The target is an Actinomycetes protein from peptidase inhibitor family I36, possibly a single domain of it. The site is a patch of strands and neighbouring loops that mixes aromatic, polar and charged side chains, and the binder is a nanobody.

Target sequence: MPSITRLASRATVLATAFGAAVALASGPASASTSMKGWSPQCDWGKACIRLASDAGRWWNLNSCGYNPINDRYSWAKAHGNAFTVTYVNGTWDRVEAWTERPLDGNNTVIKVDVHC

Starting nanobody: EVQLVESGGGLVEAGGSLRLSCVASGLTFSNYNMAWFRQVPGQEREFVSHITAVGGSTYYADSVKGRFTISRDNAKNAMYLQMNELKPDDTAVYYCAAELSEYLSIGSYDPYEFWGQGTQVTVSS

A model of the two together, with the target as the first chain:
């Protein structure tokens, strides 16, 4: 199935090194200096969601607050910042700091809010 | 008490346009991200569009991108959805929803806490 994620991936790669989250966030750094969006792993310090169609692909979030997403994900892993995954039908899953959990891989994710 | 009230729905021919409105009361509107969802009876509700409180950034479901435009007017406590090039597949009940901006919510964040009662949009072929 062609993935809507391809459009988001292109935009994300160019923008990630120096996000605005640094200006407002004084807590644990969800704004790592890593420029990776896609990775074979969840990098240290990142809020991460694992692609439902390819378990070898993790999206590593680089920004506090609102992150638009448009694809299906099956797993989530948090470091120092909790985050909330919101699905296309308006339901959501909470991922607590320093935990990991399954996501609803049959429900498209429309955003992730990283709590800094 | 928070209330979100949709209006502007109706019957329109394919290719036509409608403008939906959502007027909010009982909340500080400028602090809320706003969204439109729609639902066809017997199907799951689906996301249509979202506009952030901070920055006014907009996001659209692929099925409506390029045809629908979300906007907000904080002075009027209102959000709008301009729907152009309507198709029969756009037939649904349209709901507005509100959530406190993630910028203002720390630790406990419940997406789309408030919902309107919906307005029917019917697109005839």
């Amino acid at each position: 199935m062609p993935s809507i994620t391809r459009l988001a991936s292109r935009a994300t790669v160019l923008a990630t090194a120096f996000g605005a989250a640094v200006a407002l966030a004084s807590g644990p750094a969800s704004a790592s200096t890593s420029m990776k969006g896609w990775s074979p792993q969840c990098d240290w310090g990142k809020a991460c969601i694992r692609l439902a169609s390819d378990a070898g692909r993790w999206w590593n979030l680089n920004s506090c607050g609102y992150n638009p997403i448009n694809d299906r994900y099956s797993w989530a892993k948090a470091h120092g910042n909790a985050f909330t995954v919101t699905y296309v039908n308006g339901t959501w899953d909470r991922v607590e700091a320093w935990t990991e959990r399954p996501l609803d891989g049959n429900n498209t994710v429309i955003k992730v809010d990283v709590h800094c | 008490e928070v209330q979100l009230v949709e209006s502007g729905g109706g019957l329109v021919e394919a290719g036509g346009s409608l403008r939906l409105s959502c007027v909010a009361s009982g909340l500080t509107f400028s602090n809320y991200n706003m969204a439109w969802f729609r639902q066809v009876p017997g199907q799951e509700r689906e996301f249509v569009s979202h506009i952030t409180a901070v920055g006014g950034s907009t996001y659209y479901a692929d099925s409506v991108k390029g045809r629908f435009t979300i906007s907000r007017d904080n002075a009027k406590n209102a959000m709008y959805l301009q729907m152009n090039e309507l198709k029969p597949d756009d037939t649904a009940v349209y709901y507005c929803a509100a959530e406190l901006s993630e910028y203002l919510s720390i630790g406990s964040y419940d997406p789309y806490e408030f919902w309107g009662q919906g307005t029917q949009v019917t697109v005839s072929s």

Every structure and every verdict on binding here comes from prediction, with nothing measured. Residues are numbered sequentially along each chain, not by an antibody scheme. Each variant is built on the best design so far, called the incumbent.

Problem: What happens with N31R+T58Y+Y59M, spread over the binding loops CDR1 and CDR2?

Solution: This variant is predicted to diminish binding sharply, and it cannot be placed reliably on the target. The binder's Asn31 and Thr58 have no steady contacts, while its Tyr59 rests against target Tyr66 and Pro68. With the swaps arriving together, none can be singled out.

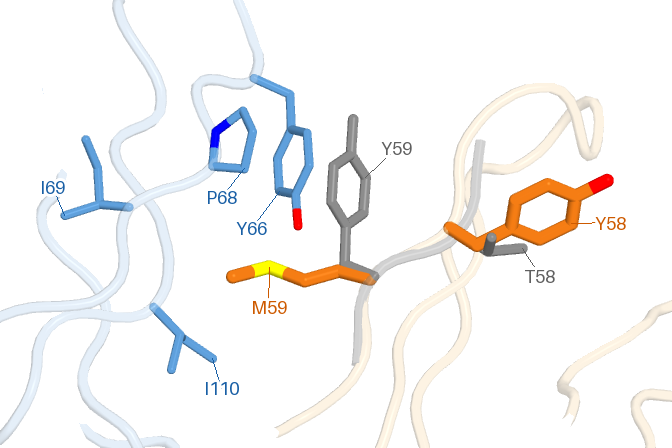
Y59M and T58Y overlaid on the incumbent's pose, with old side chains gray, new ones orange and target Tyr66, Pro68, Ile69 and Ile110 blue. Only one of the repeated predictions is pictured each time, with dashes for its possible hydrogen bonds; the text counts only contacts that most of the models share.

Problem: How does E102H+Y103F+Y112L fare in CDR3?

Solution: Predicted binding falls steeply, leaving no dependable pose. Replacing the binder's Glu102 removes a negative charge near target Asp113, which looks attractive, and its Tyr103 has no steady contact to lose. But binder Tyr112 lies against target Thr86 and Lys111, and leucine may be a poor substitute for that broad ring.

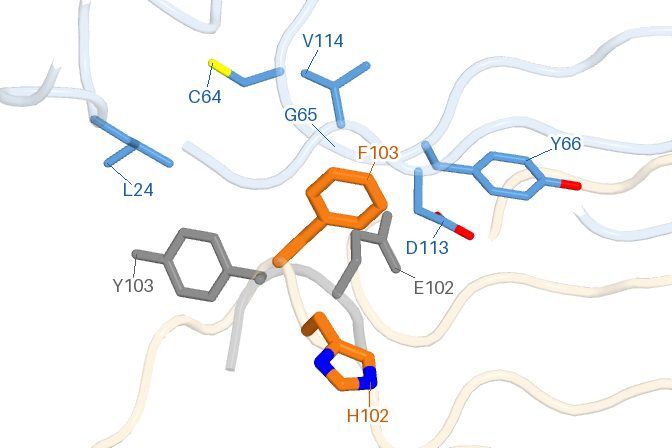
E102H and Y103F on the incumbent's pose, with target residues including Gly65, Tyr66 and Asp113.

Problem: What about Y59F+D110E+Y112K, in CDR2 and CDR3?

Solution: These swaps are predicted to diminish binding greatly, and no convincing complex emerges. In the incumbent, Asp110 touches target Trp92 and forms a salt bridge with Arg94; glutamate keeps the charge but lengthens its reach. Lysine at binder position 112 would put a positive charge near target Lys111, a possible source of repulsion.

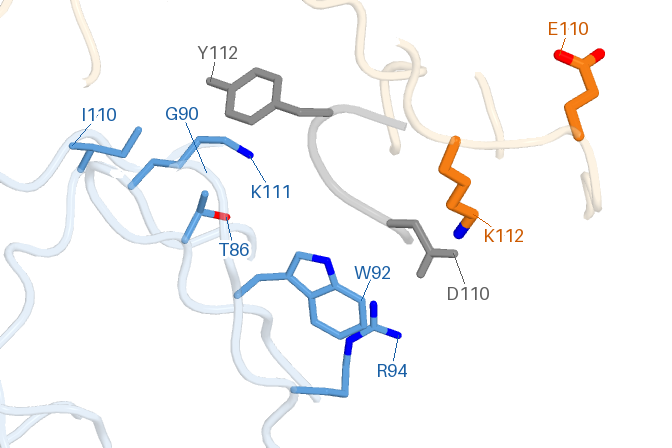
Y112K and D110E on the incumbent's pose, near target Thr86, Trp92, Arg94 and Lys111.

Problem: Where does T52S+D110L+Y112W lead?

Solution: It leads to a large predicted loss of binding and an uncertain placement. Serine trims a methyl group from CDR2's Thr52, which meets target Tyr66. In CDR3, leucine cannot form the salt bridge to target Arg94, and tryptophan needs more room than Tyr112. Any of these could contribute.

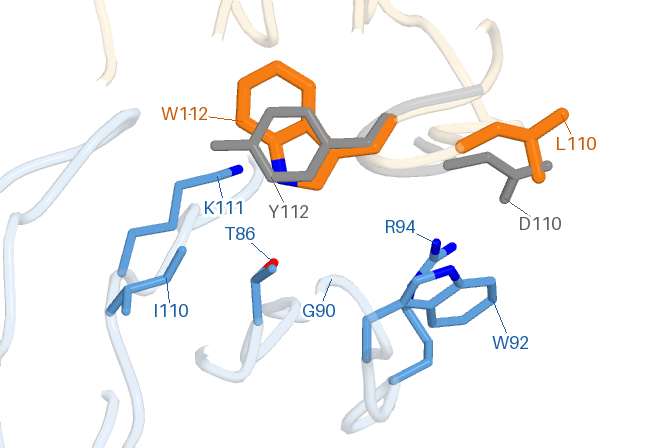
Y112W and D110L laid onto the incumbent's pose beside target Thr86, Trp92, Arg94 and Lys111.

Problem: What does the single CDR2 swap S57L do?

Solution: It is predicted to leave binding about the same. Neither serine nor leucine keeps in contact with the target, so the added hydrophobic surface apparently has nothing to cover. The starting design remains the incumbent.

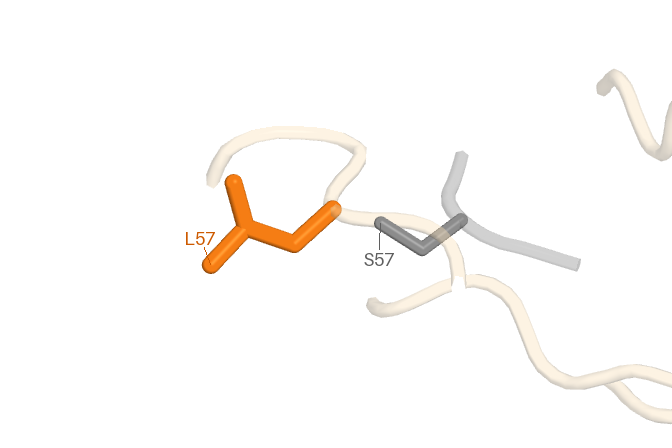
S57L, with no target residue close enough to be drawn.

Problem: How does the design respond to Y59R+D110P+P111V?

Solution: Binding is predicted to diminish severely, with no trustworthy pose. The binder's Pro111 nestles against Thr84, Thr86 and Trp92 on the target's strands. Proline restricts the backbone, so moving it one place earlier could reshape CDR3. The variant also gives up the salt bridge to target Arg94 and the ring beside target Tyr66.

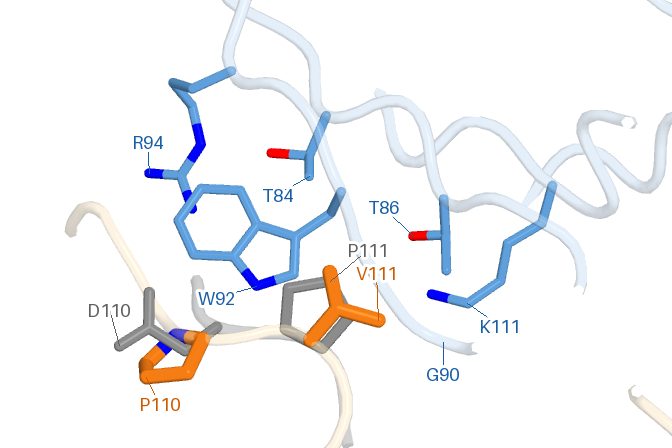
P111V and D110P on the incumbent's pose, facing target Thr84, Thr86, Trp92 and Arg94.

Problem: What comes of G55D+Y59M+Y109F, across CDR2 and CDR3?

Solution: This variant is predicted to boost binding and becomes the incumbent, carrying all three swaps forward. Binder Asp55, like the glycine before it, makes no steady contact. Met59 keeps the contact with target Pro68 but loses Tyr66 in this model.

The binder's Phe109 still lies against target Asp113 and His115 and retains its backbone hydrogen bond to Arg94, although the hydrogen bond to Asp113 goes with the hydroxyl. Elsewhere, binder Tyr103 settles against target Gly65. This comparison cannot apportion credit, but it shows that Y59M, also present in the first variant, can be accommodated.

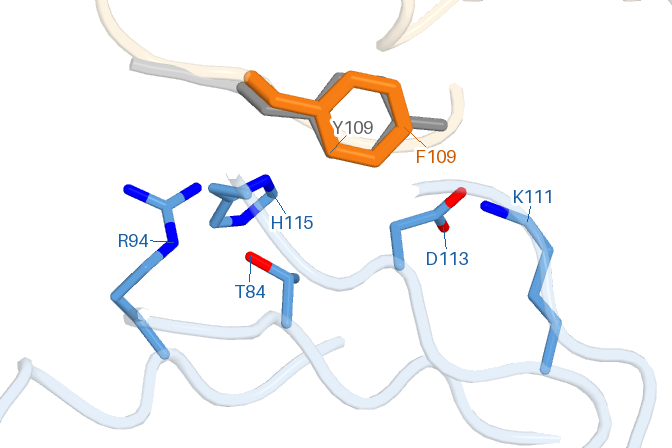
Y109F among target Thr84, Arg94, Lys111, Asp113 and His115.

Problem: What is the effect of D110Y alone, in CDR3?

Solution: The swap is predicted to boost binding, and it joins the incumbent. Tyrosine keeps the contact with target Trp92 but gives up aspartate's salt bridge to Arg94. A hydrogen bond from the binder's framework Arg45 to the backbone of target Asn89 also disappears. Plausibly, an aromatic ring against tryptophan outweighs both, since polar pairs must compete with water.

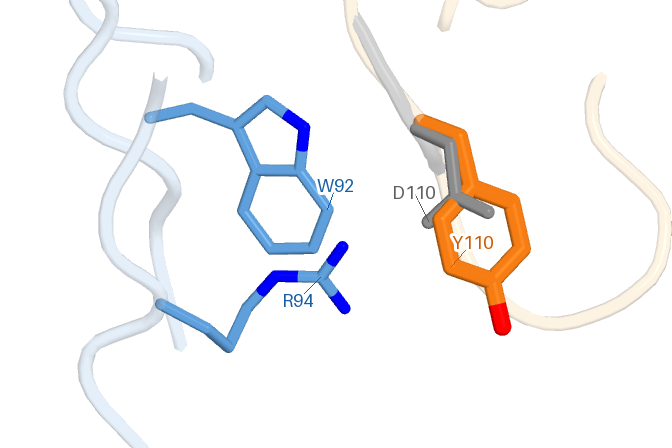
D110Y beside target Trp92 and Arg94.

Problem: How does M59Q+E102D+P111I compare?

Solution: A steep drop in binding is predicted, and the pose becomes uncertain. In the updated incumbent, Met59 touches target Tyr66, Pro68 and Ile110, while binder Glu102 contacts target Gly65 and hydrogen bonds to His115. Glutamine may be too polar for the first patch, and aspartate too short for the second. Isoleucine also replaces the compact ring of binder Pro111 with a branched chain.

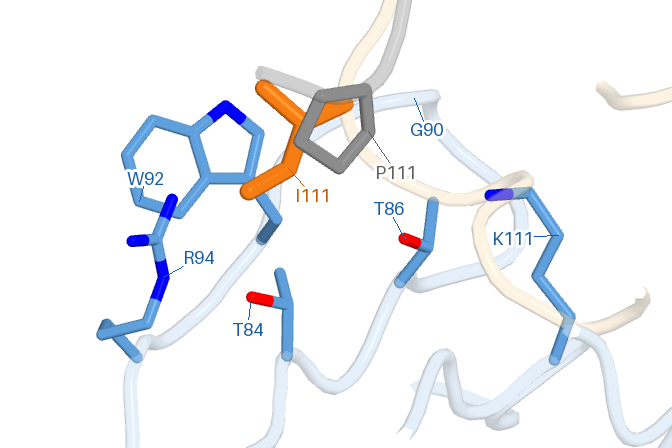
P111I overlaid on the incumbent's pose, near target Thr84, Thr86 and Trp92.

Problem: What follows from H50F+Y103R+F109N?

Solution: Together they are predicted to diminish binding heavily, without a reliable complex to inspect. The incumbent's His50, in CDR2, sits against target Tyr66 and Lys111, and its Tyr103 hydrogen bonds to the backbone of target Cys64. Both residues change, and asparagine removes the ring lying on target Asp113 and His115, so there are several possible causes.

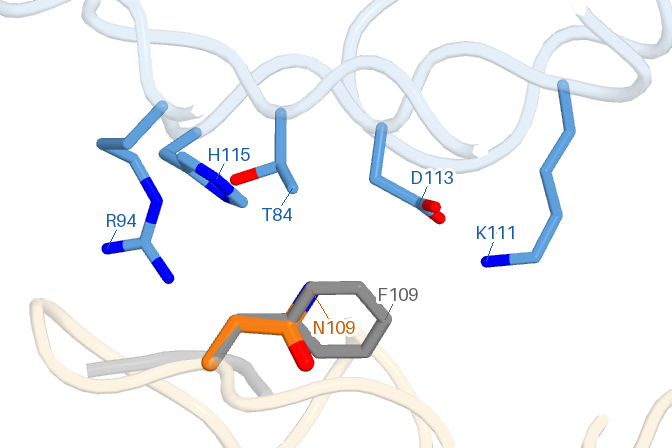
F109N on the incumbent's pose, with target Arg94, Asp113 and His115 nearby.

Problem: What happens when F109Y restores the original CDR3 tyrosine?

Solution: The reversal is predicted to diminish binding, so Phe109 stays. Tyrosine keeps the ring's contacts, touches target Thr84 and adds hydrogen bonds to target Lys111 and Asp113. Binder Arg45 even regains its bond to target Asn89. The contacts therefore do not explain the loss, though stripping water from the hydroxyl may cost more than its bonds repay. This isolated swap suggests that Y109F contributed to the earlier gain.

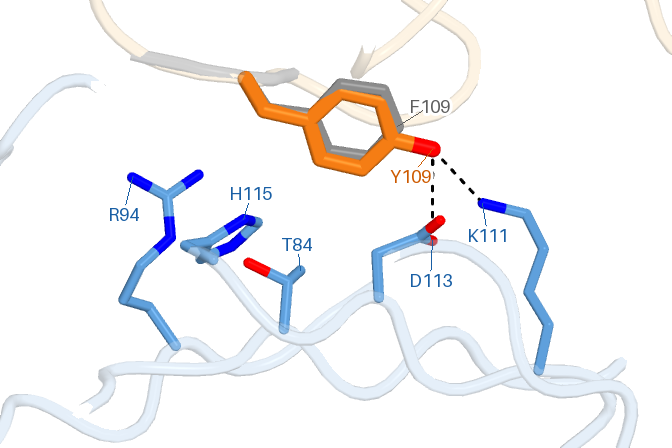
F109Y with the old binder laid onto the new pose, among target Thr84, Arg94, Lys111, Asp113 and His115.

Problem: How does M59L+Y103S+P111I turn out?

Solution: Modelled binding is greatly diminished, and the nanobody finds no clear placement. Leucine keeps binder position 59 hydrophobic, but serine at 103 probably cannot reach target Cys64. Once again, losing the proline that faces target Thr84, Thr86 and Trp92 accompanies a large drop, though its own share is unknown.

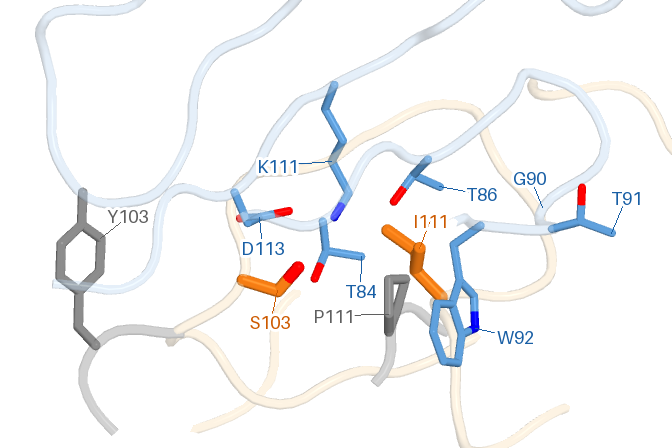
P111I and Y103S on the incumbent's pose, with target residues including Thr84, Thr86 and Trp92.

Problem: What does F109R do on its own?

Solution: Arginine is predicted to diminish binding sharply. Phenylalanine's contacts with target Asp113 and His115 vanish, as does the backbone hydrogen bond to target Arg94, which the new residue only grazes. Binder Arg45 recovers its bond to target Asn89 without rescuing the result. A flexible, positive side chain seems ill suited to this spot beside Arg94, despite the nearby aspartate.

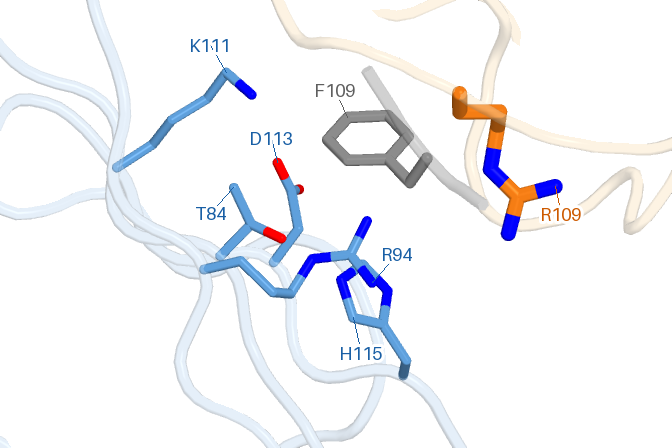
F109R with target Thr84, Arg94, Lys111, Asp113 and His115.

Problem: And S108D+F109W+Y112G, all within CDR3?

Solution: The prediction is a major loss of binding, with no credible pose. Binder Ser108 only brushes target Arg94, so aspartate displaces little there. Tryptophan may be too large for the space that binder Phe109 occupies, while glycine removes the side chain covering target Thr86 and Lys111 and could loosen the loop.

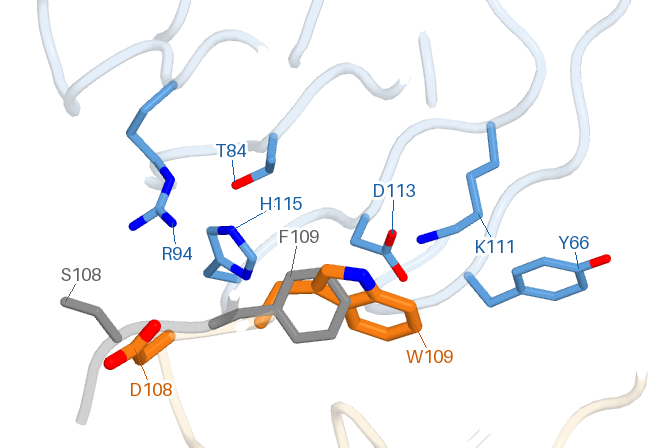
F109W and S108D laid onto the incumbent's pose, near target Arg94, Asp113 and His115.

Problem: What does Y103D change in CDR3?

Solution: Predicted binding holds roughly level, and the incumbent keeps its tyrosine. Aspartate loses both the hydrogen bond to the target's Cys64 backbone and the contact with Gly65, while binder Arg45 regains its bond to target Asn89. Either the tyrosine's contacts are worth little, or the recovered bond offsets them.

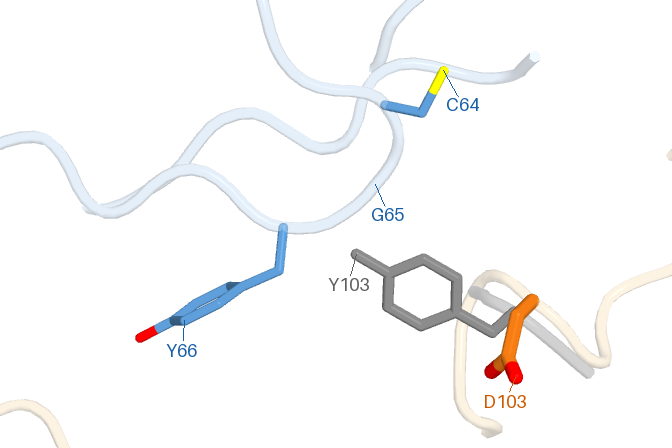
Y103D beside target Cys64, Gly65 and Tyr66.

Problem: How does the interface take F109D?

Solution: This swap is predicted to diminish binding greatly. Aspartate forms a salt bridge with target Arg94, but the backbone hydrogen bond and the contacts with target Asp113 and His115 are gone. Since both charges fare badly at binder position 109, the likely need is for a nonpolar ring lying across those residues.

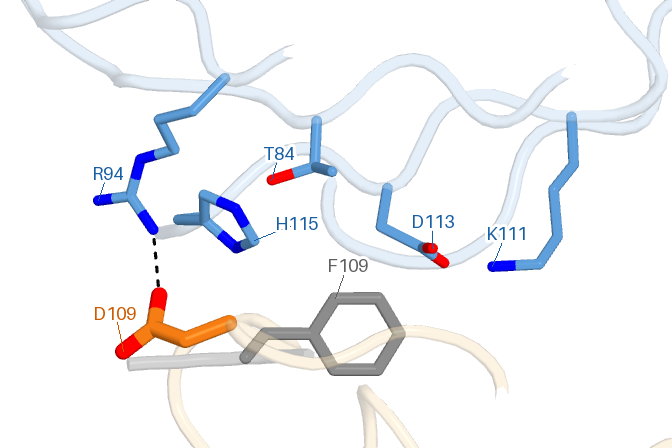
F109D among target Thr84, Arg94, Lys111, Asp113 and His115.

Problem: What results from H50Q+Y103F+Y110F?

Solution: Binding is predicted to diminish. Binder Gln50 only skims target Tyr66 and Lys111, where histidine sits snugly. Binder Phe103 still touches target Gly65 but loses the bond to Cys64, and binder Phe110 stays against target Trp92. The binder's Met59 also slips away from target Ile110. Given that position 103 tolerates aspartate, looser CDR2 packing is a reasonable suspect, although the missing hydroxyl at 110 could matter too.

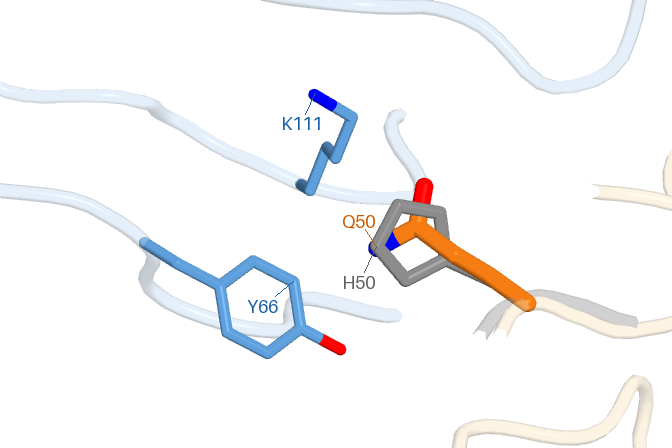
H50Q next to target Tyr66 and Lys111.

Problem: What do the CDR3 swaps E102D+Y103D+P111D bring?

Solution: They are predicted to diminish binding drastically, and no reliable pose remains. Y103D alone is about neutral, which points toward the other swaps or their combination. Shortening binder Glu102 may break its bond to target His115, and replacing binder Pro111 would press a charge against target Thr84, Thr86 and Trp92.

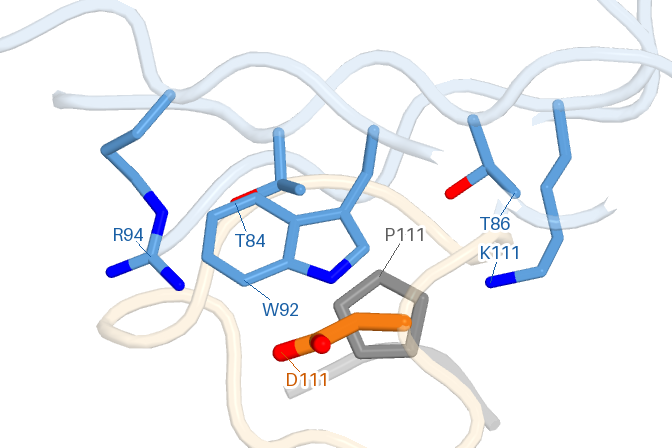
P111D overlaid on the incumbent's pose, facing target Thr84, Thr86 and Trp92.

The best design overall is G55D+Y59M+Y109F+D110Y. It is predicted to bind far better than the starting nanobody, with moderate confidence in the modelled interface.

Final sequence: EVQLVESGGGLVEAGGSLRLSCVASGLTFSNYNMAWFRQVPGQEREFVSHITAVDGSTMYADSVKGRFTISRDNAKNAMYLQMNELKPDDTAVYYCAAELSEYLSIGSFYPYEFWGQGTQVTVSS

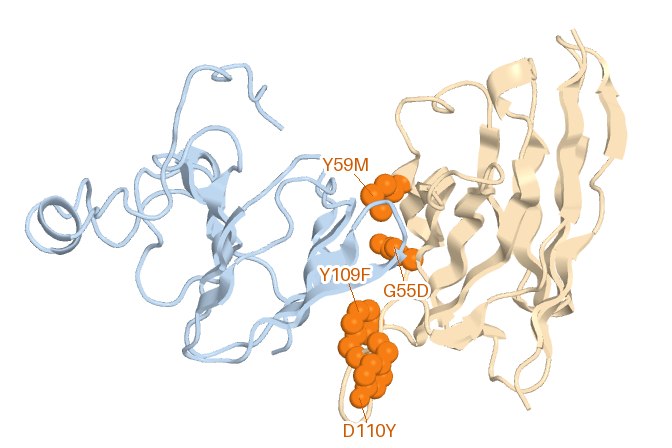
The whole final complex, with the target pale blue, the binder pale orange and side chains that differ from the start as orange spheres.

For this target, the predictions favor a run of rings in CDR3. The firmest evidence is at binder position 109, where phenylalanine against target Asp113 and His115 beats tyrosine, arginine and aspartate, and at 110, where tyrosine against target Trp92 beats a salt-bridging aspartate. Binder Pro111 and Tyr112 cover the strands around target Thr86. Every variant replacing either fares much worse, though always with other swaps present.

Around that core, the favored design places CDR2's His50, Thr52 and Met59 against target Tyr66, and pairs CDR3's Glu99 and Glu102 with target Lys111 and His115, respectively. The framework contributes untested contacts: Phe37 meets target Asn89 and Gly90, Phe47 meets target Val88 and Ile110, and Asp62 hydrogen bonds to target Asn70. Binder positions 57 and 103 look more forgiving, each tolerating the one swap tried there alone.

The predictions argue against a charge or a ring hydroxyl at binder position 109, and for caution in disturbing Pro111 or Tyr112. They also discourage choosing a side chain just because it adds a hydrogen bond or salt bridge, since on this surface they tend to favor well-placed aromatic packing.